# An antibody Fv against an HMA domain from Rhodothermales

A cysteine in a loop, part of the metal-binding motif typical of heavy-metal-associated (HMA) domains, was the most distinctive residue of the site. It belonged to the target, an HMA domain-containing protein from Rhodothermales, and the binder was an antibody Fv. All structures and binding changes described here were computed from predicted interfaces, not measured.

Target sequence: MDTQTPDTLRFGIEGMTCGGCVASATRALERTPGVTVEQLTLDGPAIVRLADGADQNTVRGAVEGAGFQAVFDAE

Starting design: VH: EVQLVESGGGLVQPGRSLKLSCLASGSTSRIGSMKWIRQAPGKGLEWVASINSNGSKTYYADTVKGRFTISRDNARNTLYLQMTSLRSEDTALYYCAAKVFSLYTGSKEFWGPGTVVTVSS VL: EIVLTQSPTTMAASPGEKVTLNCLASSSVDIITWYQQKSGASPKLWIYGTSNLASGVPNRFSGSGSGTSYSLAISSMEAEDVATYYCLHIDPNEQQTFGAGTKLELK

Here is the predicted structure of the unmutated complex.
Amino acid sequence: MDTQTPDTLRFGIEGMTCGGCVASATRALERTPGVTVEQLTLDGPAIVRLADGADQNTVRGAVEGAGFQAVFDAE
Amino acid sequence: EVQLVESGGGLVQPGRSLKLSCLASGSTSRIGSMKWIRQAPGKGLEWVASINSNGSKTYYADTVKGRFTISRDNARNTLYLQMTSLRSEDTALYYCAAKVFSLYTGSKEFWGPGTVVTVSS
Amino acid sequence: EIVLTQSPTTMAASPGEKVTLNCLASSSVDIITWYQQKSGASPKLWIYGTSNLASGVPNRFSGSGSGTSYSLAISSMEAEDVATYYCLHIDPNEQQTFGAGTKLELK
Repeated sequence: MDTQTPDTLRFGIEGMTCGGCVASATRALERTPGVTVEQLTLDGPAIVRLADGADQNTVRGAVEGAGFQAVFDAE
Repeated sequence: EVQLVESGGGLVQPGRSLKLSCLASGSTSRIGSMKWIRQAPGKGLEWVASINSNGSKTYYADTVKGRFTISRDNARNTLYLQMTSLRSEDTALYYCAAKVFSLYTGSKEFWGPGTVVTVSS
Repeated sequence: EIVLTQSPTTMAASPGEKVTLNCLASSSVDIITWYQQKSGASPKLWIYGTSNLASGVPNRFSGSGSGTSYSLAISSMEAEDVATYYCLHIDPNEQQTFGAGTKLELK
């Protein structure tokens, strides 16, 4: 089990090939209950803060709903 | 930190089939999308096909659509390109490339040395 | 379908000279990626997101542009910069188009 900060999740996002893709992914994540975007840039790591029971699957769902794919560390 | 090695190239007659492989080794747990790019002798780069990290989405150049199939086996860290109905214009060095995510720094892109495919009567 | 036209096809520069390589898109695009390929070697990602240098790329390189006109520049040519440079566009449907390349030589 990777020991991340208890309320922070770091991950990658696939499919962001456009100038507006960062904004779209950011909006999808920020509208998701319990998820706050700390960092999201083209090809950089994505970093979110989790609260209110949100977890990795919550983040995956938001990212996939925006048309991208989240890549997490292997368990 | 990720090494890619292509194999399966060779000399074949037009209309025949080949299957290319690309084995990834090293720190492979964060390999994302992968793709095949080819380069004909003395020519530039041409994208052939791409596949996302879990294999659920595949994309093809119009020049190969219907003839080539990209796939991946993540348990074996291997990318494939099944080529059918080969034509002389498919003659090229075929490169494998992979995007690799870092949790703390930006993504990196790794390329293999390529495998040669020659389609000739 | 987007066509990328790189100019010049071949360019020679002396050490210390400023170099500009151009990539013209047939219609407006929002991101151009650049690759460097040395003779006998695999291509390397050089510039991504139009203006971001890939890991290990010297600061003398820069990328810029918008709309249909994009460029890669070298503020001061060095011998190790001899290579062919390709621009690439990836559209929202993941279709990928390379330019034909610019071969940069030492004068």

Numbering runs sequentially along each chain. Binder residues are marked heavy or light, and all others belong to the target.

In the starting model, heavy F101 lay against G12, I13, E14 and V71, while CDR-H2 hydrogen-bonded to E14 and Q69. Heavy R30 and heavy K99 formed salt bridges with D73 and D43, respectively. The light chain covered the cysteine loop at T17, C18 and G19, and a second loop at L42 and D43. Each variant was made from the running best, initially this design.

1. Heavy L103→R replaced a CDR-H3 leucine that rested against R10 and D73 and hydrogen-bonded to R10 through its backbone. Relative to the running best, the variant was predicted to bind worse, and it was dropped. No reliable pose emerged, so repulsion between the new arginine and R10 was only a possible cause.

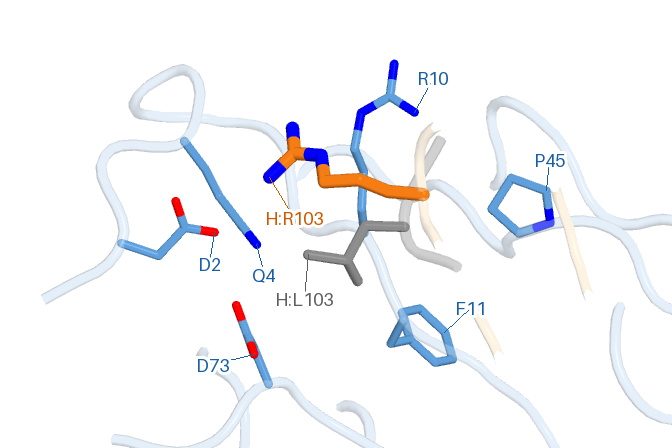
Heavy L103→R is laid onto the earlier pose near R10 and D73, with the old side chain gray, the new one orange and target residues blue. Throughout, dashed lines are the polar contacts of just the one model drawn; a bond that most other predictions lack is treated as absent in the text.

2. Heavy S29→G, N52→Y and L103→R were combined with light P92→D. The asparagine had hydrogen-bonded to Q69 and the leucine had met R10 and D73, while the serine only grazed D73 and A74, and the proline T17. Together the mutations helped predicted binding, and all were carried forward. In a shifted pose, heavy Y52 lay on E14 and bonded to the G15 backbone, and heavy R103 packed and hydrogen-bonded with D73 and E75. Heavy G29 and light D92 remained marginal, and heavy R30 exchanged its salt bridge for contacts with V71 and F72. The acidic tail plausibly suited arginine in this setting, but no single mutation could be credited.

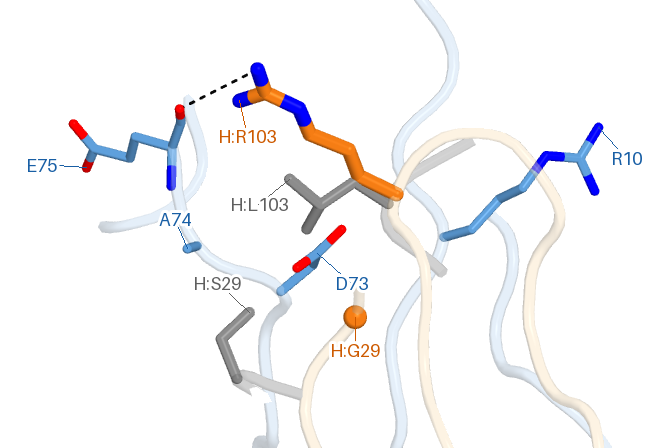
Heavy L103→R and S29→G are shown near R10, D73, A74 and E75, with the old binder laid onto the new pose.

3. Heavy R103→Y and T105→W accompanied light Y48→Q and G49→R. The arginine had held D73 and E75, and the threonine had brushed R10. Light Y48 had bonded to Q39 and covered D43, G44 and P45, and the glycine backbone had bonded to D43. According to the model, the set greatly diminished binding, and it was discarded. The pose moved, heavy Y103 turned to R10, and heavy W105 found no steady partner. Light R49 gained a salt bridge with D43, but light Q48 hardly reached that loop, so lost aromatic packing may have contributed.

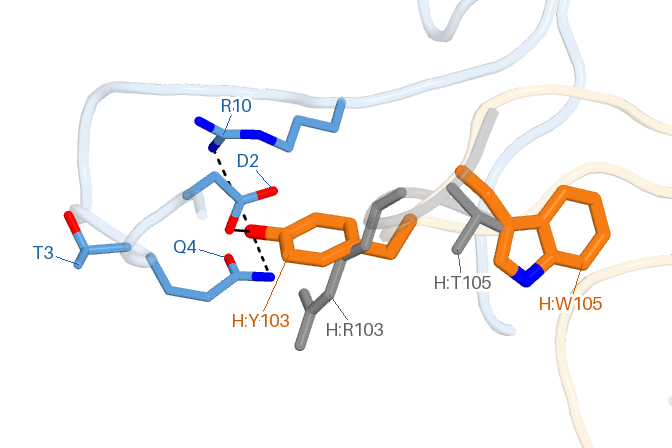
Heavy R103→Y and T105→W are shown near Q4 and R10, with the old binder laid onto the new pose.

4. Heavy Y104→W enlarged a CDR-H3 residue whose backbone hydrogen-bonded to R10. Predicted binding resembled that of the running best, which was retained. The tryptophan only skimmed R10, suggesting that neither that bond nor the choice between these rings mattered much.

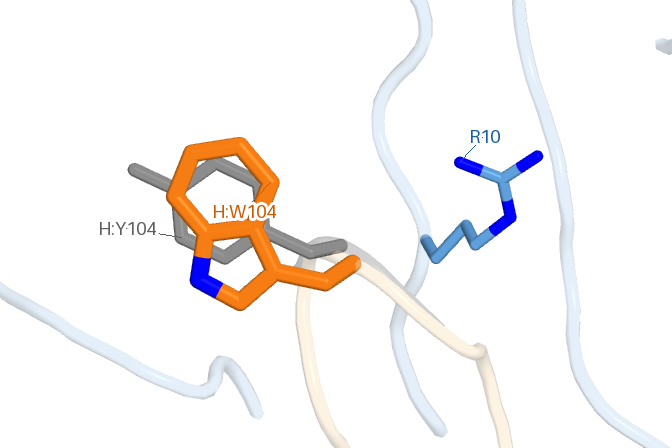
Heavy Y104→W is shown beside R10.

5. Heavy T105→W, by itself, replaced the CDR-H3 threonine that brushed R10. Set against the running best, the variant was a stronger binder in the model, and it was adopted. The tryptophan also made little contact with R10, while heavy R103 lost its packing on D73 and light Y48 its bond to Q39. The contacts did not explain the gain, but the result showed that a mutation from an unfavorable group, as in variant 3, could help alone.

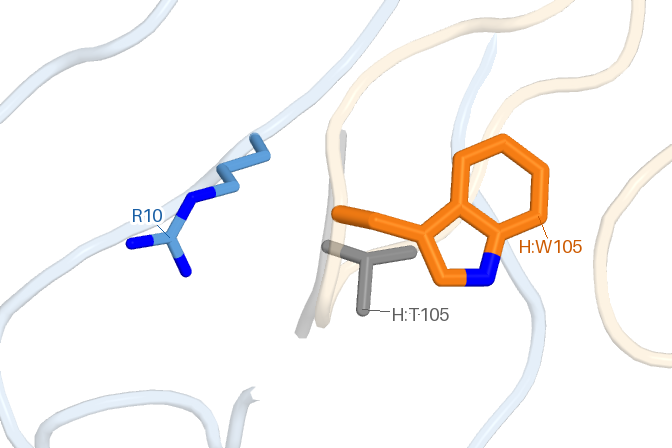
Heavy T105→W is shown beside R10.

6. Heavy S102→L and S107→A were joined by light D30→F and I31→H. In CDR-H3, heavy S102 had grazed R10 and D73, and heavy S107 had rested on P45. In CDR-L1, the aspartate had bonded to the G19 backbone and the isoleucine had touched L42. Carrying these mutations, the binder formed a far weaker predicted interaction, and none was kept. Light F30 lay on C18 and G19, and light H31 still met L42, but heavy L102 had no stable contact. Both heavy A107 and light Y48 lacked the earlier packing on P45, a possible source of the loss.

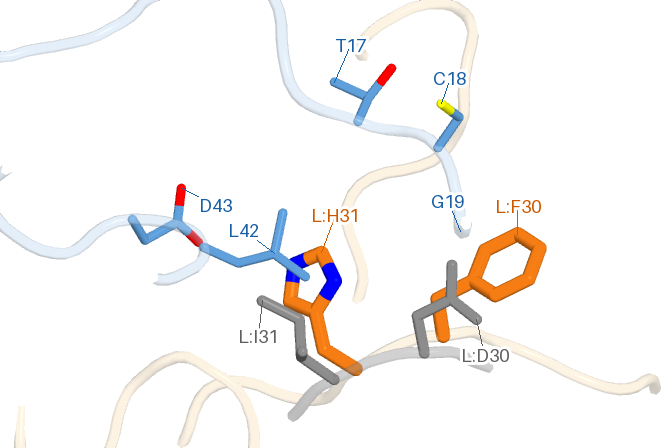
Light D30→F and I31→H are shown near C18, G19 and L42.

7. Heavy R103→M removed an arginine that by then formed a salt bridge with E75 and backbone hydrogen bonds to R10 and D73. Relative to the running best, the variant was expected to bind worse, so arginine stayed. Methionine preserved the backbone bonds but lost E75. Positive charge thus appeared useful in this pose, although it had not helped the starting design.

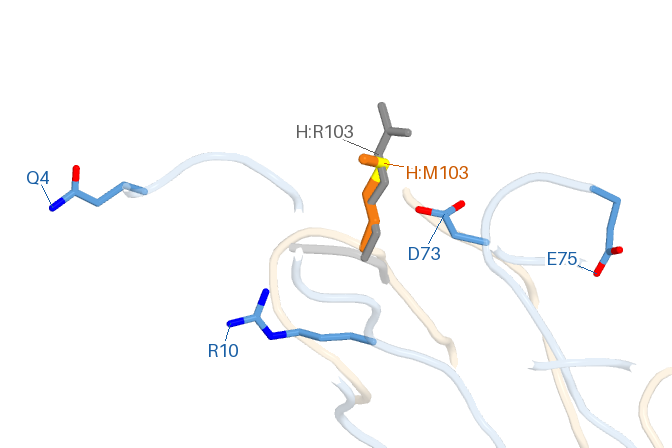
Heavy R103→M is shown with R10, D73 and E75.

8. Heavy S33→I, K99→Q, R103→Y and Y104→V were made together. The serine backbone had bonded to E14, the lysine and arginine had paired with D43 and E75, and the tyrosine had skimmed R10. The combination badly hurt computed binding and was rejected. It yielded no dependable pose, though removing positive charges that faced acidic residues was a reasonable suspect.

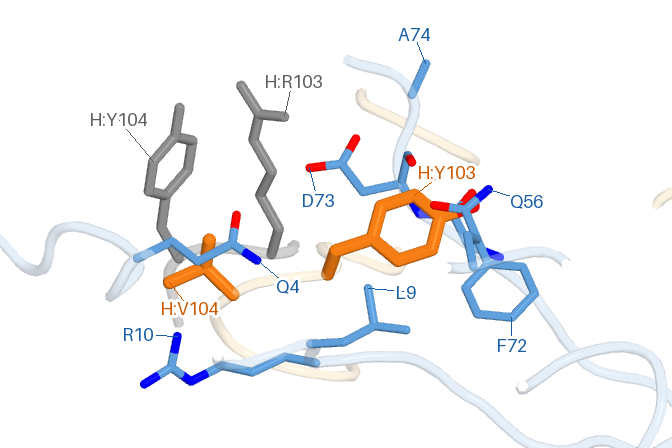
Heavy R103→Y and Y104→V are laid onto the earlier pose near R10, F72 and D73.

9. Light D91→G removed a CDR-L3 side chain that scarcely reached T17. By the model's account, it enhanced binding, and it entered the running best. Glycine was equally peripheral, and light D30 lost its bond to the G19 backbone, so the contacts offered no explanation. Greater loop freedom, or less negative charge near an acidic target, might have helped.

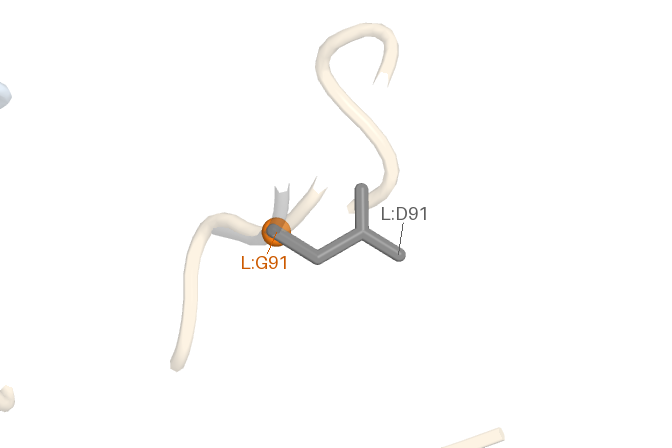
Light D91→G is shown with the old binder laid onto the new pose and no target residue close enough to draw.

10. Heavy S33→M lengthened a CDR-H1 residue then in faint contact with E14. Modelled binding was close to that of the running best, and serine remained. Methionine bonded to E14 through its backbone, so the longer side chain apparently added little.

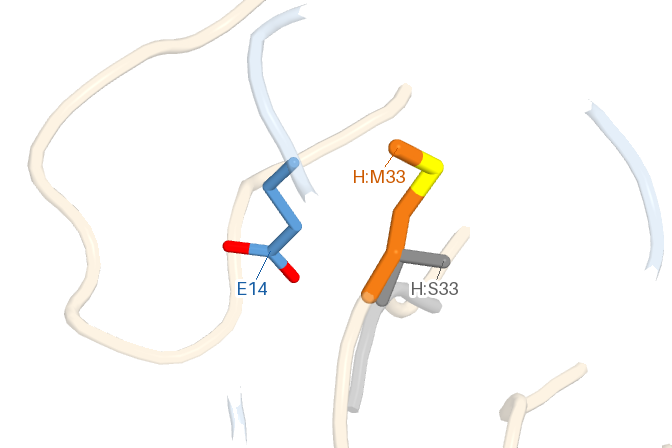
Heavy S33→M is shown beside E14.

11. Light E94→A trimmed a CDR-L3 glutamate that grazed T17. Set against the running best, the variant was a roughly equivalent binder in the prediction and was not adopted. Alanine grazed T17 too. Removing negative charge from this loop therefore seemed to bring no general benefit.

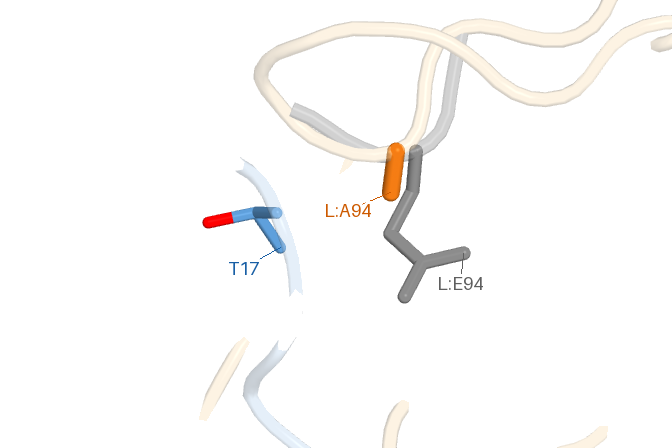
Light E94→A is shown beside T17.

12. Heavy Y52→K, F101→I and R103→F came with light G91→M. The tyrosine had covered E14 and G15, and the phenylalanine F11, G12 and V71. The arginine had bonded to R10, D73 and A74, while the glycine brushed T17. With these mutations the computed interaction was far weaker, and the running best stood. The pose shifted, leaving heavy K52 marginal and light M91 without steady contact. Heavy I101 met G12, E14 and V71, and heavy F103 met F72 and D73. Hydrogen bonds lost at heavy positions 30, 52, 53 and 103 may together have outweighed the new contacts.

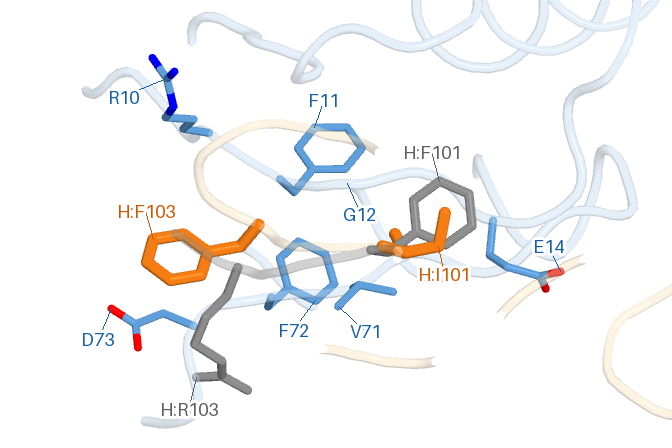
Heavy R103→F and F101→I are shown near G12, V71, F72 and D73, with the old binder laid onto the new pose.

13. Heavy Y52→N restored the original CDR-H2 residue, removing a ring that lay on E14 and G15 and bonded to the G15 backbone. Relative to the running best, it was predicted to bind about the same, and tyrosine was kept. Asparagine only grazed E14, and heavy N54 lost its bond to Q69. The tyrosine's contacts were apparently worth less than their appearance suggested.

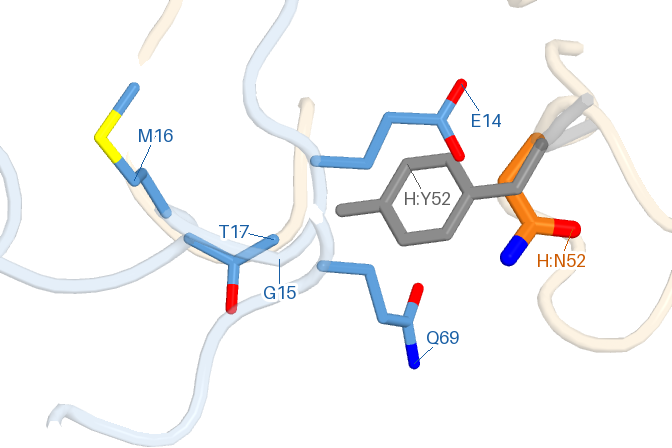
Heavy Y52→N is shown with E14, G15 and Q69.

14. Heavy G106→W placed a bulky ring at a CDR-H3 glycine that lightly touched R10 and P45. This hurt predicted binding severely, and glycine stayed. Tryptophan pressed against G12, G44 and P45, but heavy K99 lost its bond to the D43 backbone and heavy S107 its hold on P45. The ring probably crowded its neighbors away from the target loop, or disturbed a turn that needed glycine.

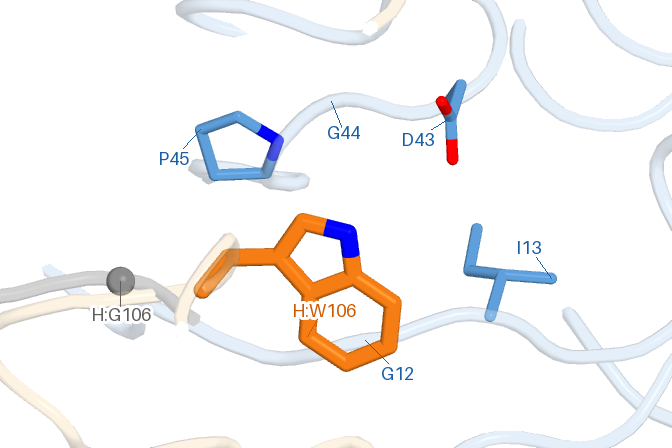
Heavy G106→W is shown near G12, D43, G44 and P45, with the old binder laid onto the new pose.

15. Heavy Y52→F, S53→V and N54→V were combined with light D92→K. The old residues had hydrogen-bonded to G15, E14, Q69 and G19, respectively. The model indicated greatly diminished binding, and the variant was set aside. In an altered pose, heavy F52 rested on Q69, heavy V53 merely brushed it and heavy V54 bonded to it through the backbone, while light K92 had no lasting contact. Stripping polar groups from CDR-H2 was a plausible cause, but could not be separated from the light-chain charge reversal.

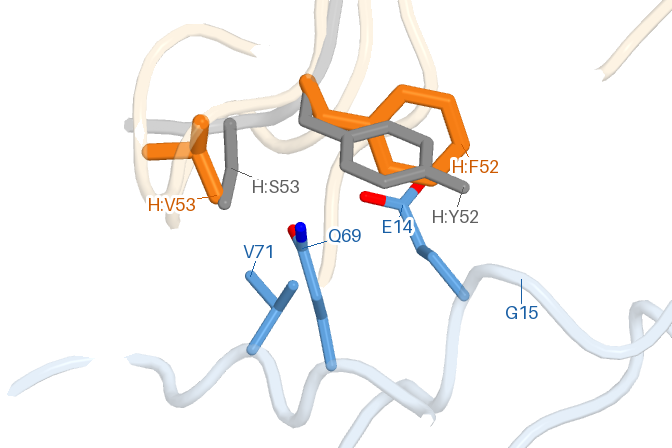
Heavy Y52→F and S53→V are shown near E14, G15, Q69 and V71, with the old binder laid onto the new pose.

16. Heavy Y52→I exchanged the ring on E14 and G15 for a branched aliphatic group. Computed binding resembled that of the running best, which went unchanged. Isoleucine still lay against E14, and heavy Y59 gained contact with T17. As with asparagine, the bond to G15 seemed dispensable.

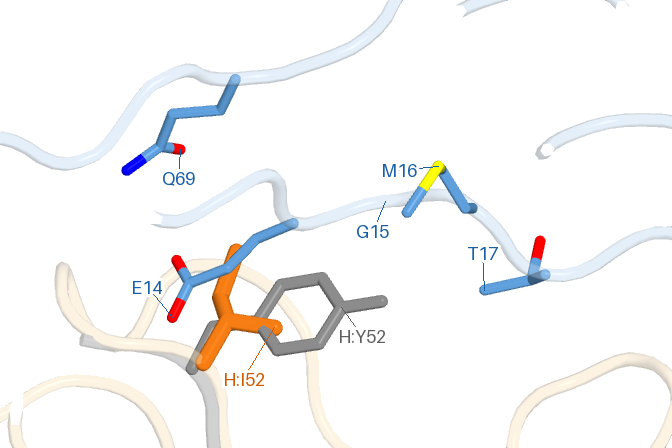
Heavy Y52→I is shown with E14, G15 and T17.

17. Heavy Y52→K and S56→R accompanied light Y48→M and G49→M. Heavy Y52 had covered E14 and G15, and the serine had skimmed Q69. Light Y48 had engaged Q39 and the D43–P45 loop, and the glycine backbone had bonded to D43. Carrying the set, the binder formed a far weaker predicted interaction, and the variant was discarded. No trustworthy pose was available to explain this, though variant 3 had also replaced the same light-chain pair.

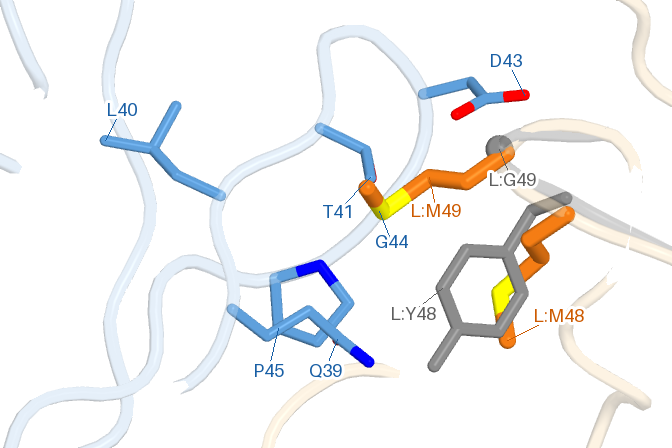
Light Y48→M and G49→M are laid onto the earlier pose near Q39, D43, G44 and P45.

The overall best was variant 9, which carried heavy S29→G, N52→Y, L103→R and T105→W with light D91→G and P92→D. Its interface was modelled with confidence, and it was predicted to bind far better than the starting design.

Final design: VH: EVQLVESGGGLVQPGRSLKLSCLASGSTGRIGSMKWIRQAPGKGLEWVASIYSNGSKTYYADTVKGRFTISRDNARNTLYLQMTSLRSEDTALYYCAAKVFSRYWGSKEFWGPGTVVTVSS VL: EIVLTQSPTTMAASPGEKVTLNCLASSSVDIITWYQQKSGASPKLWIYGTSNLASGVPNRFSGSGSGTSYSLAISSMEAEDVATYYCLHIGDNEQQTFGAGTKLELK

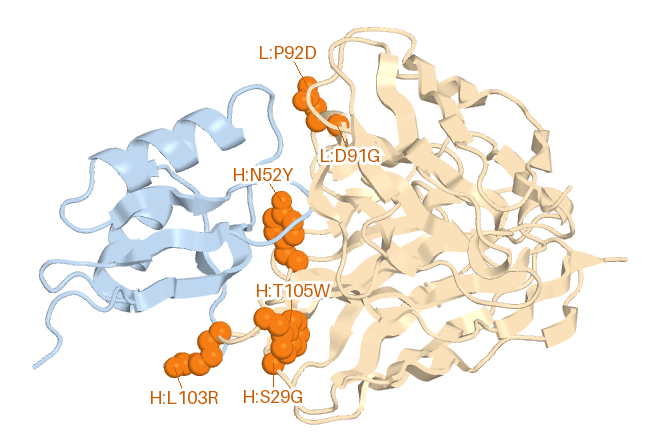
The final complex is shown with the target pale blue, the binder pale orange and the side chains that differ from the start as orange spheres.

The predictions favored a close fit around the target's L42–P45 loop: an aromatic ring at light 48, glycine at light 49 and heavy 106, lysine at heavy 99 and a small serine at heavy 107. Of these, only heavy 106 was tested alone. On the target's strands, the favored design placed heavy F101 over F11, G12 and V71, heavy R30 against V71 and the adjoining F72, and polar heavy S53 and N54 at E14 and Q69, although their separate contributions were not established. At the cysteine loop, light D92 and N93 bonded to the target backbone.

Near the acidic tail, arginine was preferred to methionine at heavy 103 once the mutations of variant 2 were in place. Tryptophan at heavy 105 and glycine at light 91 were favored for reasons the contacts did not reveal, while heavy 33, 52 and 104 and light 94 tolerated the single substitutions tried. The predictions argued against bulk at heavy 106, and against combined mutations that removed the light 48 ring, the polar groups of CDR-H2 or the positive charges of CDR-H3.